Designing a minibinder for 8-oxo-dGTP diphosphatase

The starting design is a 72-residue minibinder that lies against its target, 8-oxo-dGTP diphosphatase, mainly by way of its first two helices and its N-terminal loop. Every structure and binding effect described here is a computational prediction, and none has been measured.

Target sequence: MTQKQLSVAVGIIRNTEQQYFIARRPDGVHMAGMWEFPGGKIEAGETPEQALIRELHEETGIEAIAPQPLNDKTFSTPERIITLHFFLVETWQGEPYGREGQESRWVSVEALREDEFPPANAEVIRWLKSL

Starting binder sequence: SGFMLPRREEEELEEEVMRELREKMRELRNNPELSEGERRELMRDIMEEYEMMQYLFGSERFAEQFEELLAQ

Predicted complex (target, then binder):
Amino acid sequence: MTQKQLSVAVGIIRNTEQQYFIARRPDGVHMAGMWEFPGGKIEAGETPEQALIRELHEETGIEAIAPQPLNDKTFSTPERIITLHFFLVETWQGEPYGREGQESRWVSVEALREDEFPPANAEVIRWLKSL
Amino acid sequence: SGFMLPRREEEELEEEVMRELREKMRELRNNPELSEGERRELMRDIMEEYEMMQYLFGSERFAEQFEELLAQ
């Protein structure tokens, strides 16, 4: 059985005050009202870093500089492999905002609430809190 | 969808996976040649794929479709 593959890049944007950029899904979409870290699918021909930079520009308007890769997370079933590529982004040009119309916030790690994110993001939040 | 996929791509993946789950459920229900062990394995595979989708996206629509599939 040949497994299908899906790879996603996720940007953890952290400012000099140790706050994290999060965005809210707009009303009228599935999981509306939940918060998320920005990111998206890695397209054919892109490295994970290239996809991360493209997605952050599209979603937040920043030009990420030298994103630092973190541990990948892989989920596997008989039908597919899904890989999440996390990056820490501490350097950029511009100021991030919800470029697709989302409400956005800078929050300290203490203000991150796991029950306000999709399950996969909640695991990242737990990791951030353990540092 | 800022975490994983743009909303359209997320919905397309959900549709693809649901089609696959329906096909596997049809096999489980309609193939008399499956042993009891093979039936448990196929059902486990179905549940693993569903659980992965819920872990990643938590889609209420997807969950409702899956419940309908189980009730058939």
């Amino acid at each position: 059985m040949t497994q299908k593959q899906l790879s996603v890049a996720v940007g953890i944007i952290r400012n000099t005050e140790q706050q994290y950029f999060i965005a809210r899904r707009p009303d009228g979409v599935h999981m509306a009202g939940m918060w998320e870290f920005p990111g998206g699918k890695i397209e054919a021909g892109e490295t994970p870093e290239q996809a991360l930079i493209r997605e952050l520009h599209e979603e937040t308007g920043i030009e990420a500089i030298a994103p630092q890769p973190l541990n990948d997370k892989t989920f596997s079933t008989p039908e597919r492999i899904i890989t999440l590529h996390f990056f820490l982004v501490e350097t950029w040009q511009g100021e991030p905002y919800g470029r697709e119309g989302q409400e956005s916030r800078w929050v300290s790690v203490e203000a991150l609430r796991e029950d306000e994110f999709p399950p996969a993001n909640a695991e990242v939040i737990r990791w951030l809190k353990s540092l | 969808s800022g975490f994983m996929l743009p909303r359209r791509e997320e919905e397309e993946l959900e549709e693809e996976v649901m089609r696959e789950l329906r096909e596997k459920m049809r096999e489980l229900r309609n193939n008399p040649e499956l042993s009891e062990g093979e039936r448990r394995e196929l059902m486990r595979d179905i549940m693993e794929e569903y659980e992965m989708m819920q872990y990643l996206f938590g889609s209420e629509r997807f969950a409702e479709q899956f419940e309908e599939l189980l009730a058939q």

Along the binder's first helix, E16 and E20 form salt bridges with target K4 and R80, K24 pairs with target E79, and L13 rests against target L6 and R80. Earlier in that helix, E9 leans on target K41 and E10 engages target R25 and H30. On the second helix, E49 meets target T77, E79 and R80, while M52, Y55 and L56 gather around target F75. In the N-terminal loop, F3 touches target L84 and F86.

Each mutant is made from, and compared with, the best design so far, called the template. Changes always refer to binder residues.

Mutant 1. S1N+L5K+E49D alters the loop and the second helix. Binder S1 has no lasting contact and L5 grazes target L6, whereas E49 hydrogen-bonds to target T77, lies against E79 and forms a salt bridge with R80. Versus the template, this mutant is predicted to bind far worse. It cannot be placed reliably on the target, so its contacts are unknown. Aspartate keeps the charge but is one carbon shorter and may fall short of glutamate's partners, though the loop changes could also be responsible. The starting design remains the template.

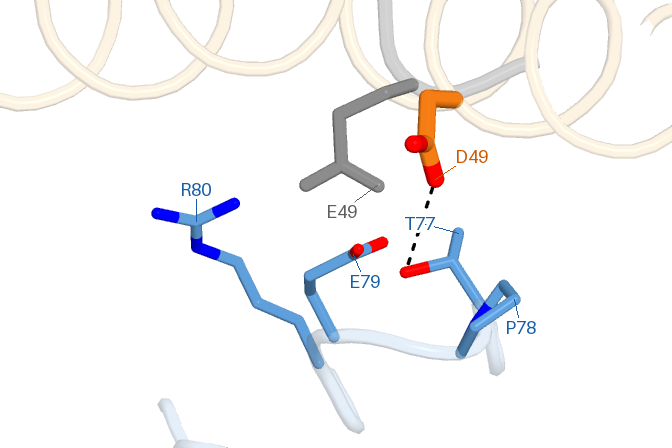
The E49D change beside target T77, P78, E79 and R80, with the old side chain in gray, the new one in orange and target residues in blue. Throughout, dashed lines are the polar contacts of just the one model drawn; a bond that most other predictions lack is treated as absent in the text.

Mutant 2. E10D+E16D+V17L makes three conservative changes in the first helix. Binder E10 pairs with target R25 and hydrogen-bonds to H30, binder E16 bridges to target K4 and R80, and binder V17 just reaches target R80. The modelled complex holds together less tightly than the template's. No dependable binding position emerges. Shortening the acids plausibly strains their salt bridges, but this mutant cannot separate that from the effect of the larger leucine. The changes are dropped.

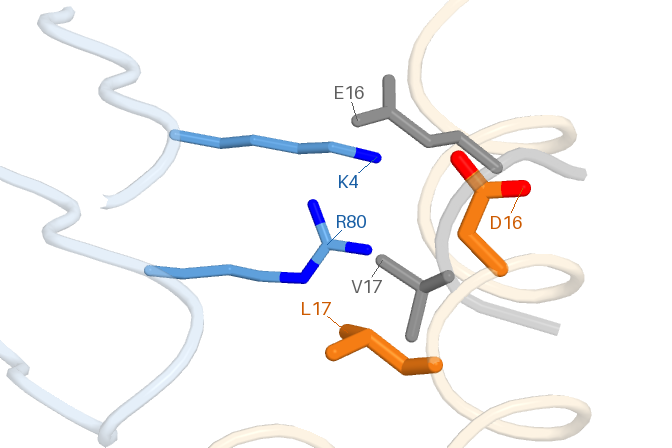
The E16D and V17L changes with target K4 and R80.

Mutant 3. G2V puts a small, branched side chain on a loop glycine that has no stable contact with the target. The computed verdict is beneficial. V2 sits against target F86 and makes a backbone hydrogen bond to target N121, while binder F3 gives up its own contact with F86. The valine probably helps anchor a loose chain end on a hydrophobic patch. G2V becomes the template.

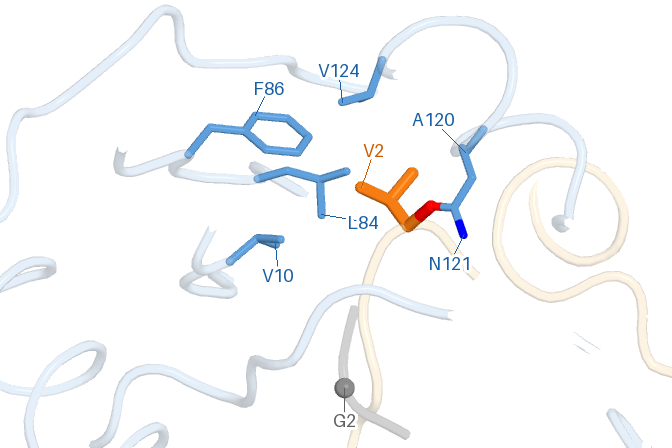
The G2V change among target V10, L84, F86 and N121, with the old binder laid onto the new pose.

Mutant 4. E9F replaces a first-helix glutamate, which leans on target K41, with an aromatic ring. The mutant's predicted grip neither tightens nor loosens appreciably. F9 settles on target L6 and V8. Binder P6 takes over from L5 against target V8, and binder F3 picks up target M34. The new hydrophobic contacts seem to do no more than offset those given up, and the template is unchanged.

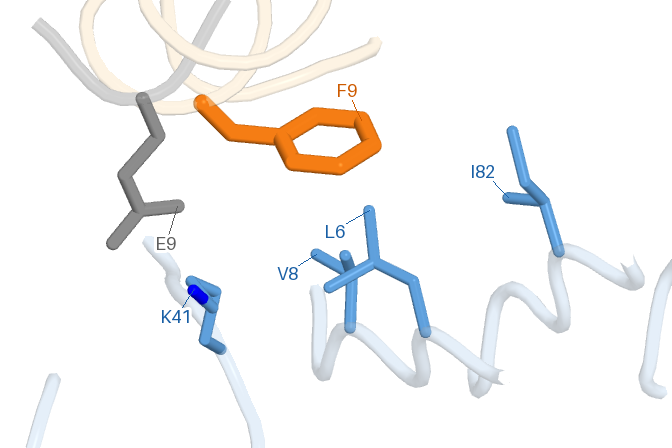
The E9F change with target L6, V8, K41 and I82, the old binder superimposed on the new pose.

Mutant 5. V2R exchanges the loop valine, in contact with target F86 and N121, for a long, positively charged residue. In the prediction, the mutant behaves as a compromised binder. R2 finds no consistent partner, and both the packing and the backbone hydrogen bond disappear. A charged group is probably a poor match for the nonpolar spot that valine occupies in this pose. The template keeps V2.

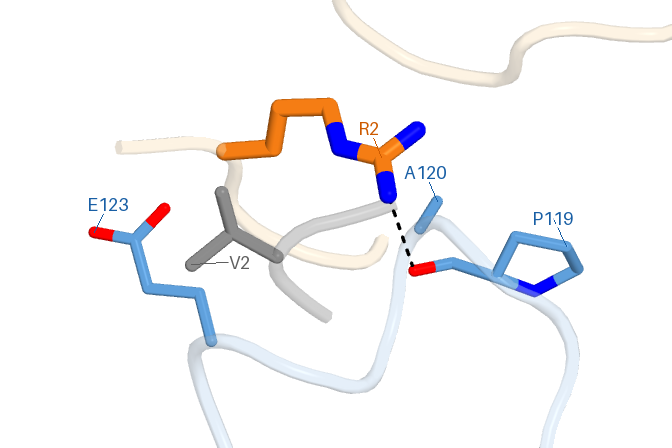
The V2R change near target P119, A120 and E123, with the old binder laid onto the new pose.

Mutant 6. E10W+F57E+G58P involves the first two helices and the loop after the second. In the current template, E10 only brushes target M31, F57 lightly touches target M31 and P118, and G58 has no regular partner. With these changes introduced, predicted affinity holds about steady. W10 grazes target R25, E57 forms a salt bridge with that arginine, and P58 rests on target P118. The binder's first three residues also gain contacts. These additions do not explain the flat result, a reminder that new contacts need not improve a design. None of the changes is kept.

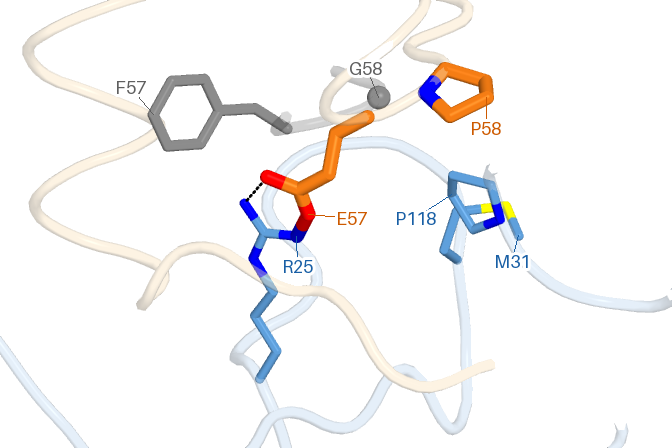
The F57E and G58P changes with target R25, M31 and P118.

Mutant 7. L13N places a polar amide in the first helix, where leucine now makes only light contact with target L6 and R80. Versus the template, L13N is predicted to bind far worse. N13 leaves those residues and merely skims target K41. Such faint contacts hardly account for so large an effect. One possibility is that leucine shields the neighboring salt bridges from water; another is that asparagine, a poor helix former, unsettles the helix. L13 stays.

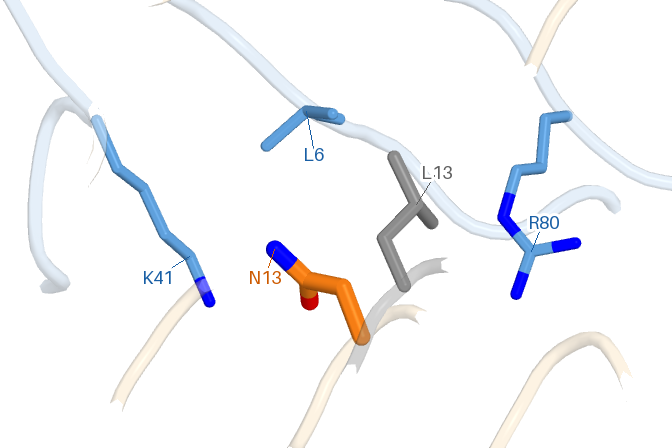
The L13N change with target L6, K41 and R80.

Mutant 8. E14V changes the next residue along the helix, a glutamate with no persistent target contact. The complex is computed to hold about as tightly as the template's. V14 also stays clear of the target, yet the binder shifts. Binder F57 gains a backbone hydrogen bond to target H30, while Y55 loses its bond to target A120, and L5 and E49 no longer pack against target V8 and T77, respectively. The rearrangements appear to cancel, and the change is not carried forward.

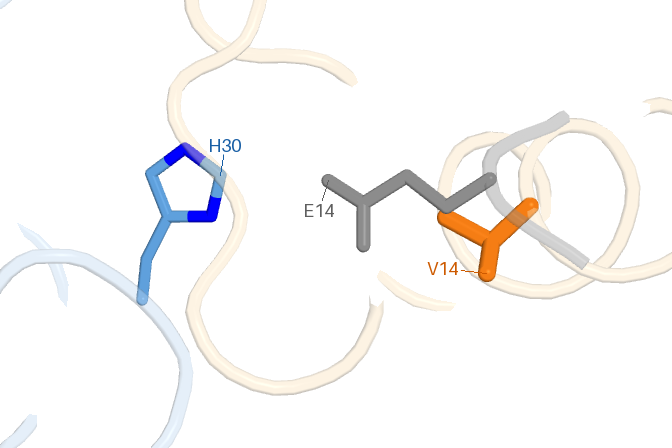
The E14V change, shown with target H30.

Mutant 9. E20N removes a first-helix charge that pairs with target K4 and R80 but also lies near the like charge of target E79. The predicted verdict is detrimental. N20 has only glancing contact with target E79 and R80. The pose shifts, bringing binder M4 against target V8 and K41 as binder L5 and E9 lose their packing there. The salt bridges are evidently likely to be worth more than any relief from repulsion, and the template retains E20.

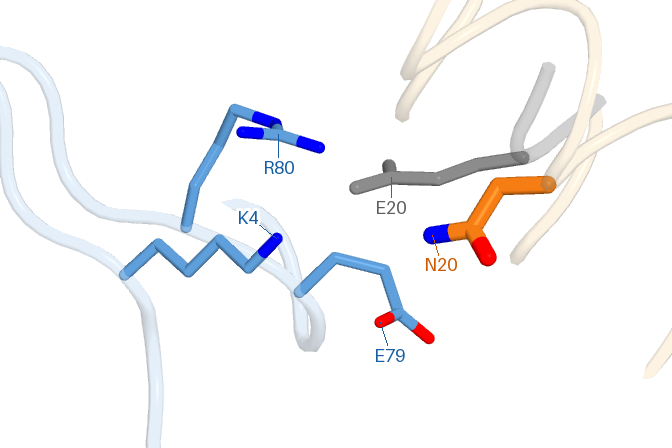
The E20N change with target K4, E79 and R80.

Mutant 10. S1Y+K24Y+F57D alters three widely spaced positions. Binder S1 grazes target E36 and P118, binder K24 forms a salt bridge with target E79, and binder F57 brushes target M31 and P118. The mutant's modelled grip loosens greatly. With no trustworthy pose, there are no new contacts to examine. Tyrosine cannot replace lysine's charge pairing, which is one plausible cause, but none of the three changes is tested alone. All are discarded.

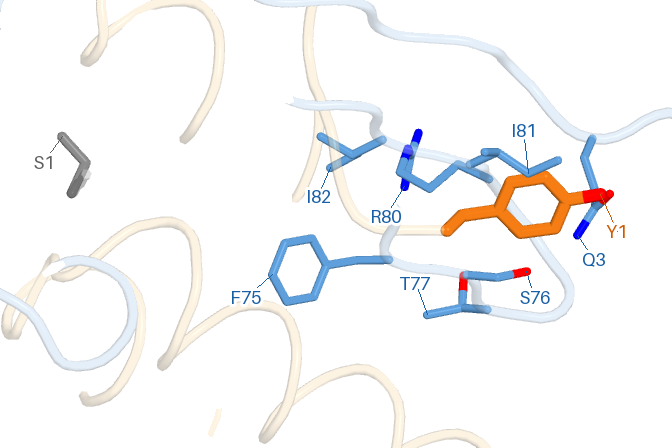
The S1Y change with target residues including F75, T77, R80 and I82, the mutant laid onto the earlier design's pose.

Mutant 11. V2G+F3G+E10Q strips two side chains from the loop and neutralizes an acid in the first helix. Binder V2 contacts target F86 and N121, F3 lies on target L84, and E10 barely reaches target M31. The mutant is predicted to behave as a greatly improved binder. The pose shifts, and the loop now hydrogen-bonds through its main chain: G3 to target E36 and the backbone of G39, and M4 to the backbone of target G40. M4 also takes over the packing on target L84, and Q10 hydrogen-bonds to target R25. Small, flexible glycines may let the loop lie close enough to pair backbones, so valine's earlier benefit may belong to the earlier pose. The credit cannot be divided among the changes, and all three enter the template.

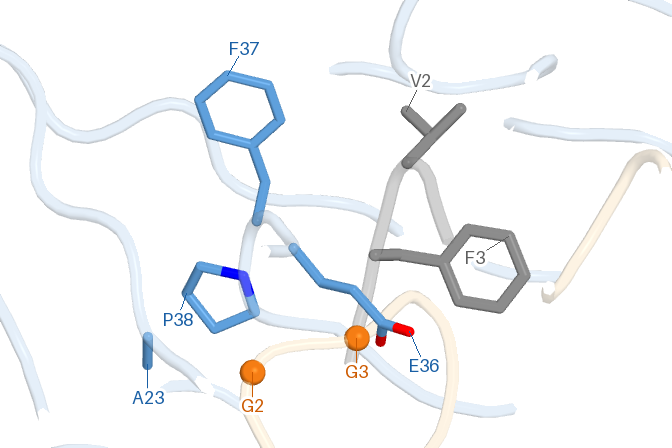
The V2G and F3G changes beside target A23, E36, F37 and P38, with the old binder laid onto the new pose.

Mutant 12. S1Q+L5T+E49Q revisits the positions of the first mutant. Binder S1 now touches target R25, and L5 nestles against target V8, G40 and K41, with a backbone hydrogen bond to R25. Binder E49 hydrogen-bonds to target T77 and the E79 backbone and pairs with R80. With these changes introduced, computed affinity falls sharply. Q49 still lies against target T77 and E79 but loses the hydrogen bonds and salt bridge. In the shifted pose, Q1 and T5 scarcely meet the target, and the backbone bonds of binder G3 and M4 are gone. Damage at either site could explain the drop. The template stands.

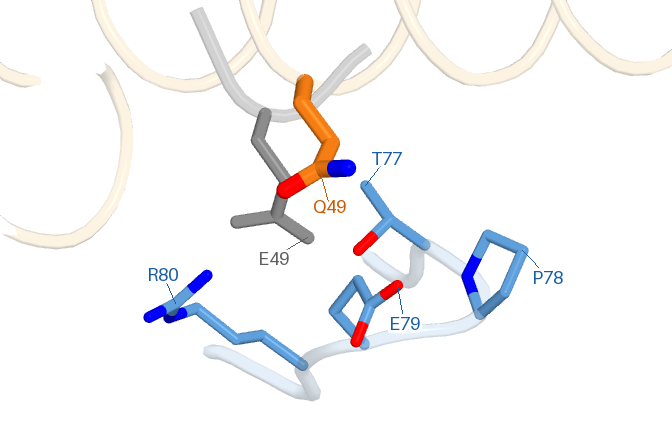
The E49Q change with target T77, P78, E79 and R80.

Mutant 13. S1G+Y55D+G58S changes two loop residues and a tyrosine in the second helix. Binder Y55 lies across target K73, F75, P119 and A120, and its backbone bonds to that of A120. Binder S1 touches target R25, and G58 skims target M34 and P118. Versus the template, the mutant is expected to bind far worse. It adopts a different pose, in which G1 and D55 have no stable contacts and S58 only grazes target P119. Putting a short acid on a largely nonpolar patch is a likely cause, although it is not isolated here. The changes are set aside.

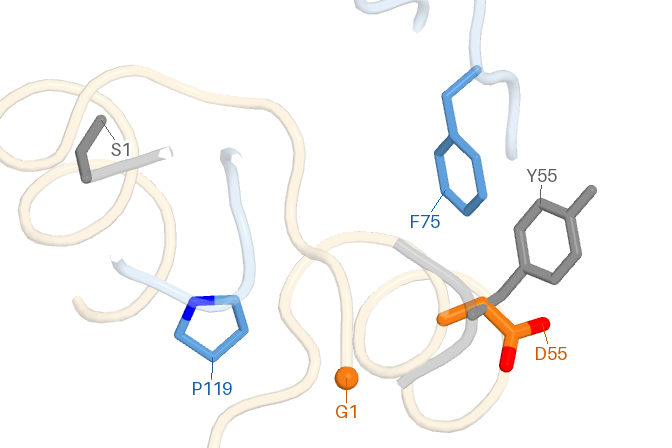
The Y55D and S1G changes with target F75 and P119, the old binder superimposed on the new pose.

Mutant 14. E16D, this time alone, shortens the first-helix acid that bridges to target K4 and R80. The predicted complex holds less tightly than the template's. D16 loses the salt bridges and only just reaches target R80. Hydrogen bonds from binder G3 to target E36 and from binder E49 to target E79 also lapse. Since the charge is unchanged, side-chain length appears to matter here. E16 is retained.

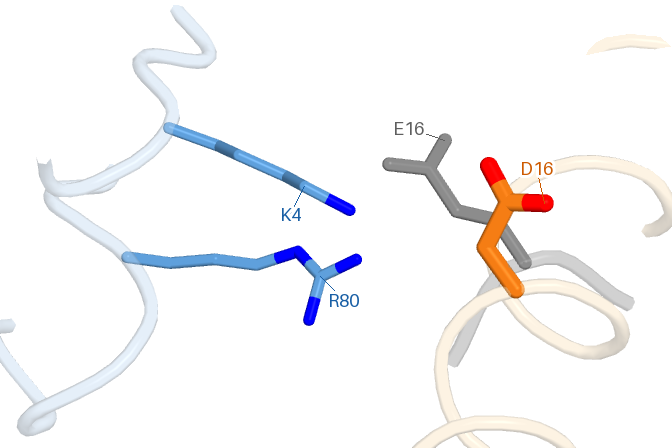
The E16D change with target K4 and R80.

Mutant 15. L56I swaps a second-helix leucine, resting on target L84, for an isomer that branches closer to the backbone. The computed verdict is beneficial. I56 fits against target F75 and I82, while binder M52 gains packing on target F75 and binder E49 on target R80. The binder gives up some contact with target P78, along with G3's bond to target E36. Isoleucine's shape probably seats the helix more snugly on this hydrophobic surface. L56I joins the template.

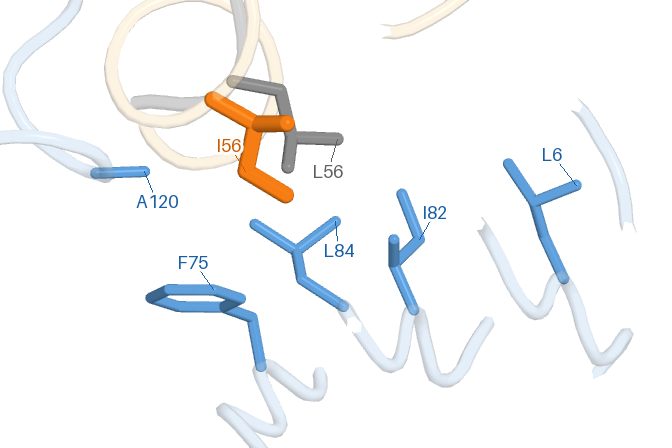
The L56I change among target L6, F75, I82, L84 and A120.

Mutant 16. G2Y+E9S+Q54W adds two large rings and trims an acid. Binder G2 lightly touches target A23, R24, R25, E36 and Q102. Binder E9 lies on target K41 and hydrogen-bonds to its backbone, though close to the target acids E43 and E55, and binder Q54 brushes target P119. The mutant's predicted grip loosens. Y2 only grazes target E36, S9 keeps no firm contact, and W54 rests on target M34. Tyrosine may be too bulky for the loop's position, or the loss of the K41 contact may be to blame. The changes are not kept.

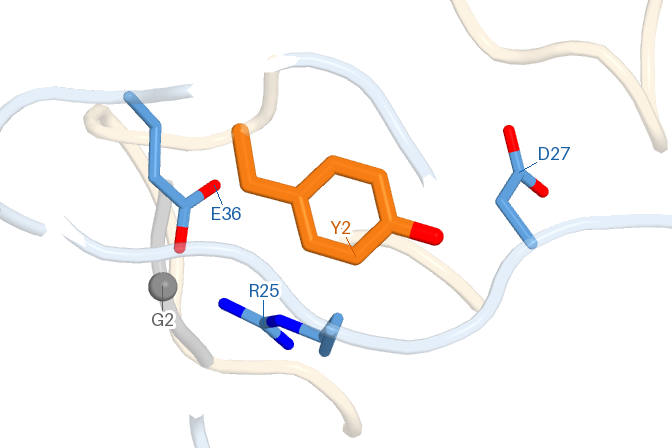
The G2Y change near target R25, D27 and E36, with the old binder laid onto the new pose.

The best design overall is mutant 15, which is predicted to bind far better than the starting design and has a confidently modelled interface. It differs from the start by F3G+E10Q+L56I, position 2 having returned to glycine.

Final binder sequence: SGGMLPRREQEELEEEVMRELREKMRELRNNPELSEGERRELMRDIMEEYEMMQYIFGSERFAEQFEELLAQ

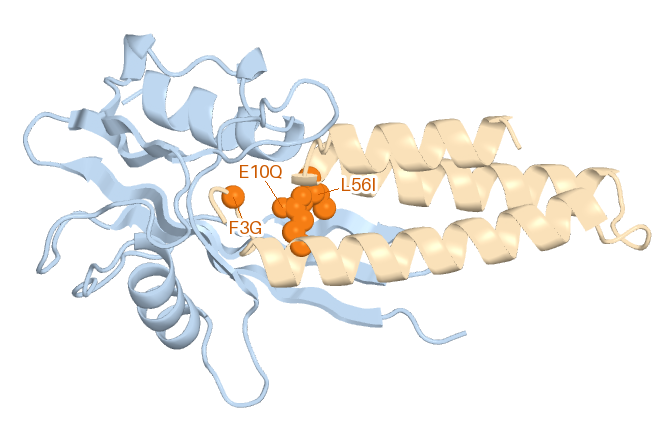
The whole final complex, with the target in pale blue, the binder in pale orange and the side chains that differ from the start as orange spheres.

Against this target, the predictions favor long acidic side chains facing target K4 and R80. Glutamate is preferred over aspartate at binder position 16 and over asparagine at 20. Binder E49 appears to serve the same charged patch, as does K24 opposite target E79, although both are changed only in combination. Nearby, position 13 favors leucine strongly over polar asparagine.

Around target F75, I82 and A120, the predictions favor well-fitted hydrophobic side chains on the second helix. The evidence is direct for isoleucine at 56, comes from a combined mutant for tyrosine at 55, and rests on contacts alone for methionine at 52.

Along target residues 37 to 41, the favored binder offers its backbone, with glycines at 2 and 3, M4 and L5 supplying nonpolar packing, and Q10 reaching target R25 close by. The predictions argue against large side chains at position 2, shortened or neutralized acids at the charged patch, and small polar residues in place of the hydrophobic ones. They show no clear gain from phenylalanine at 9 or valine at 14.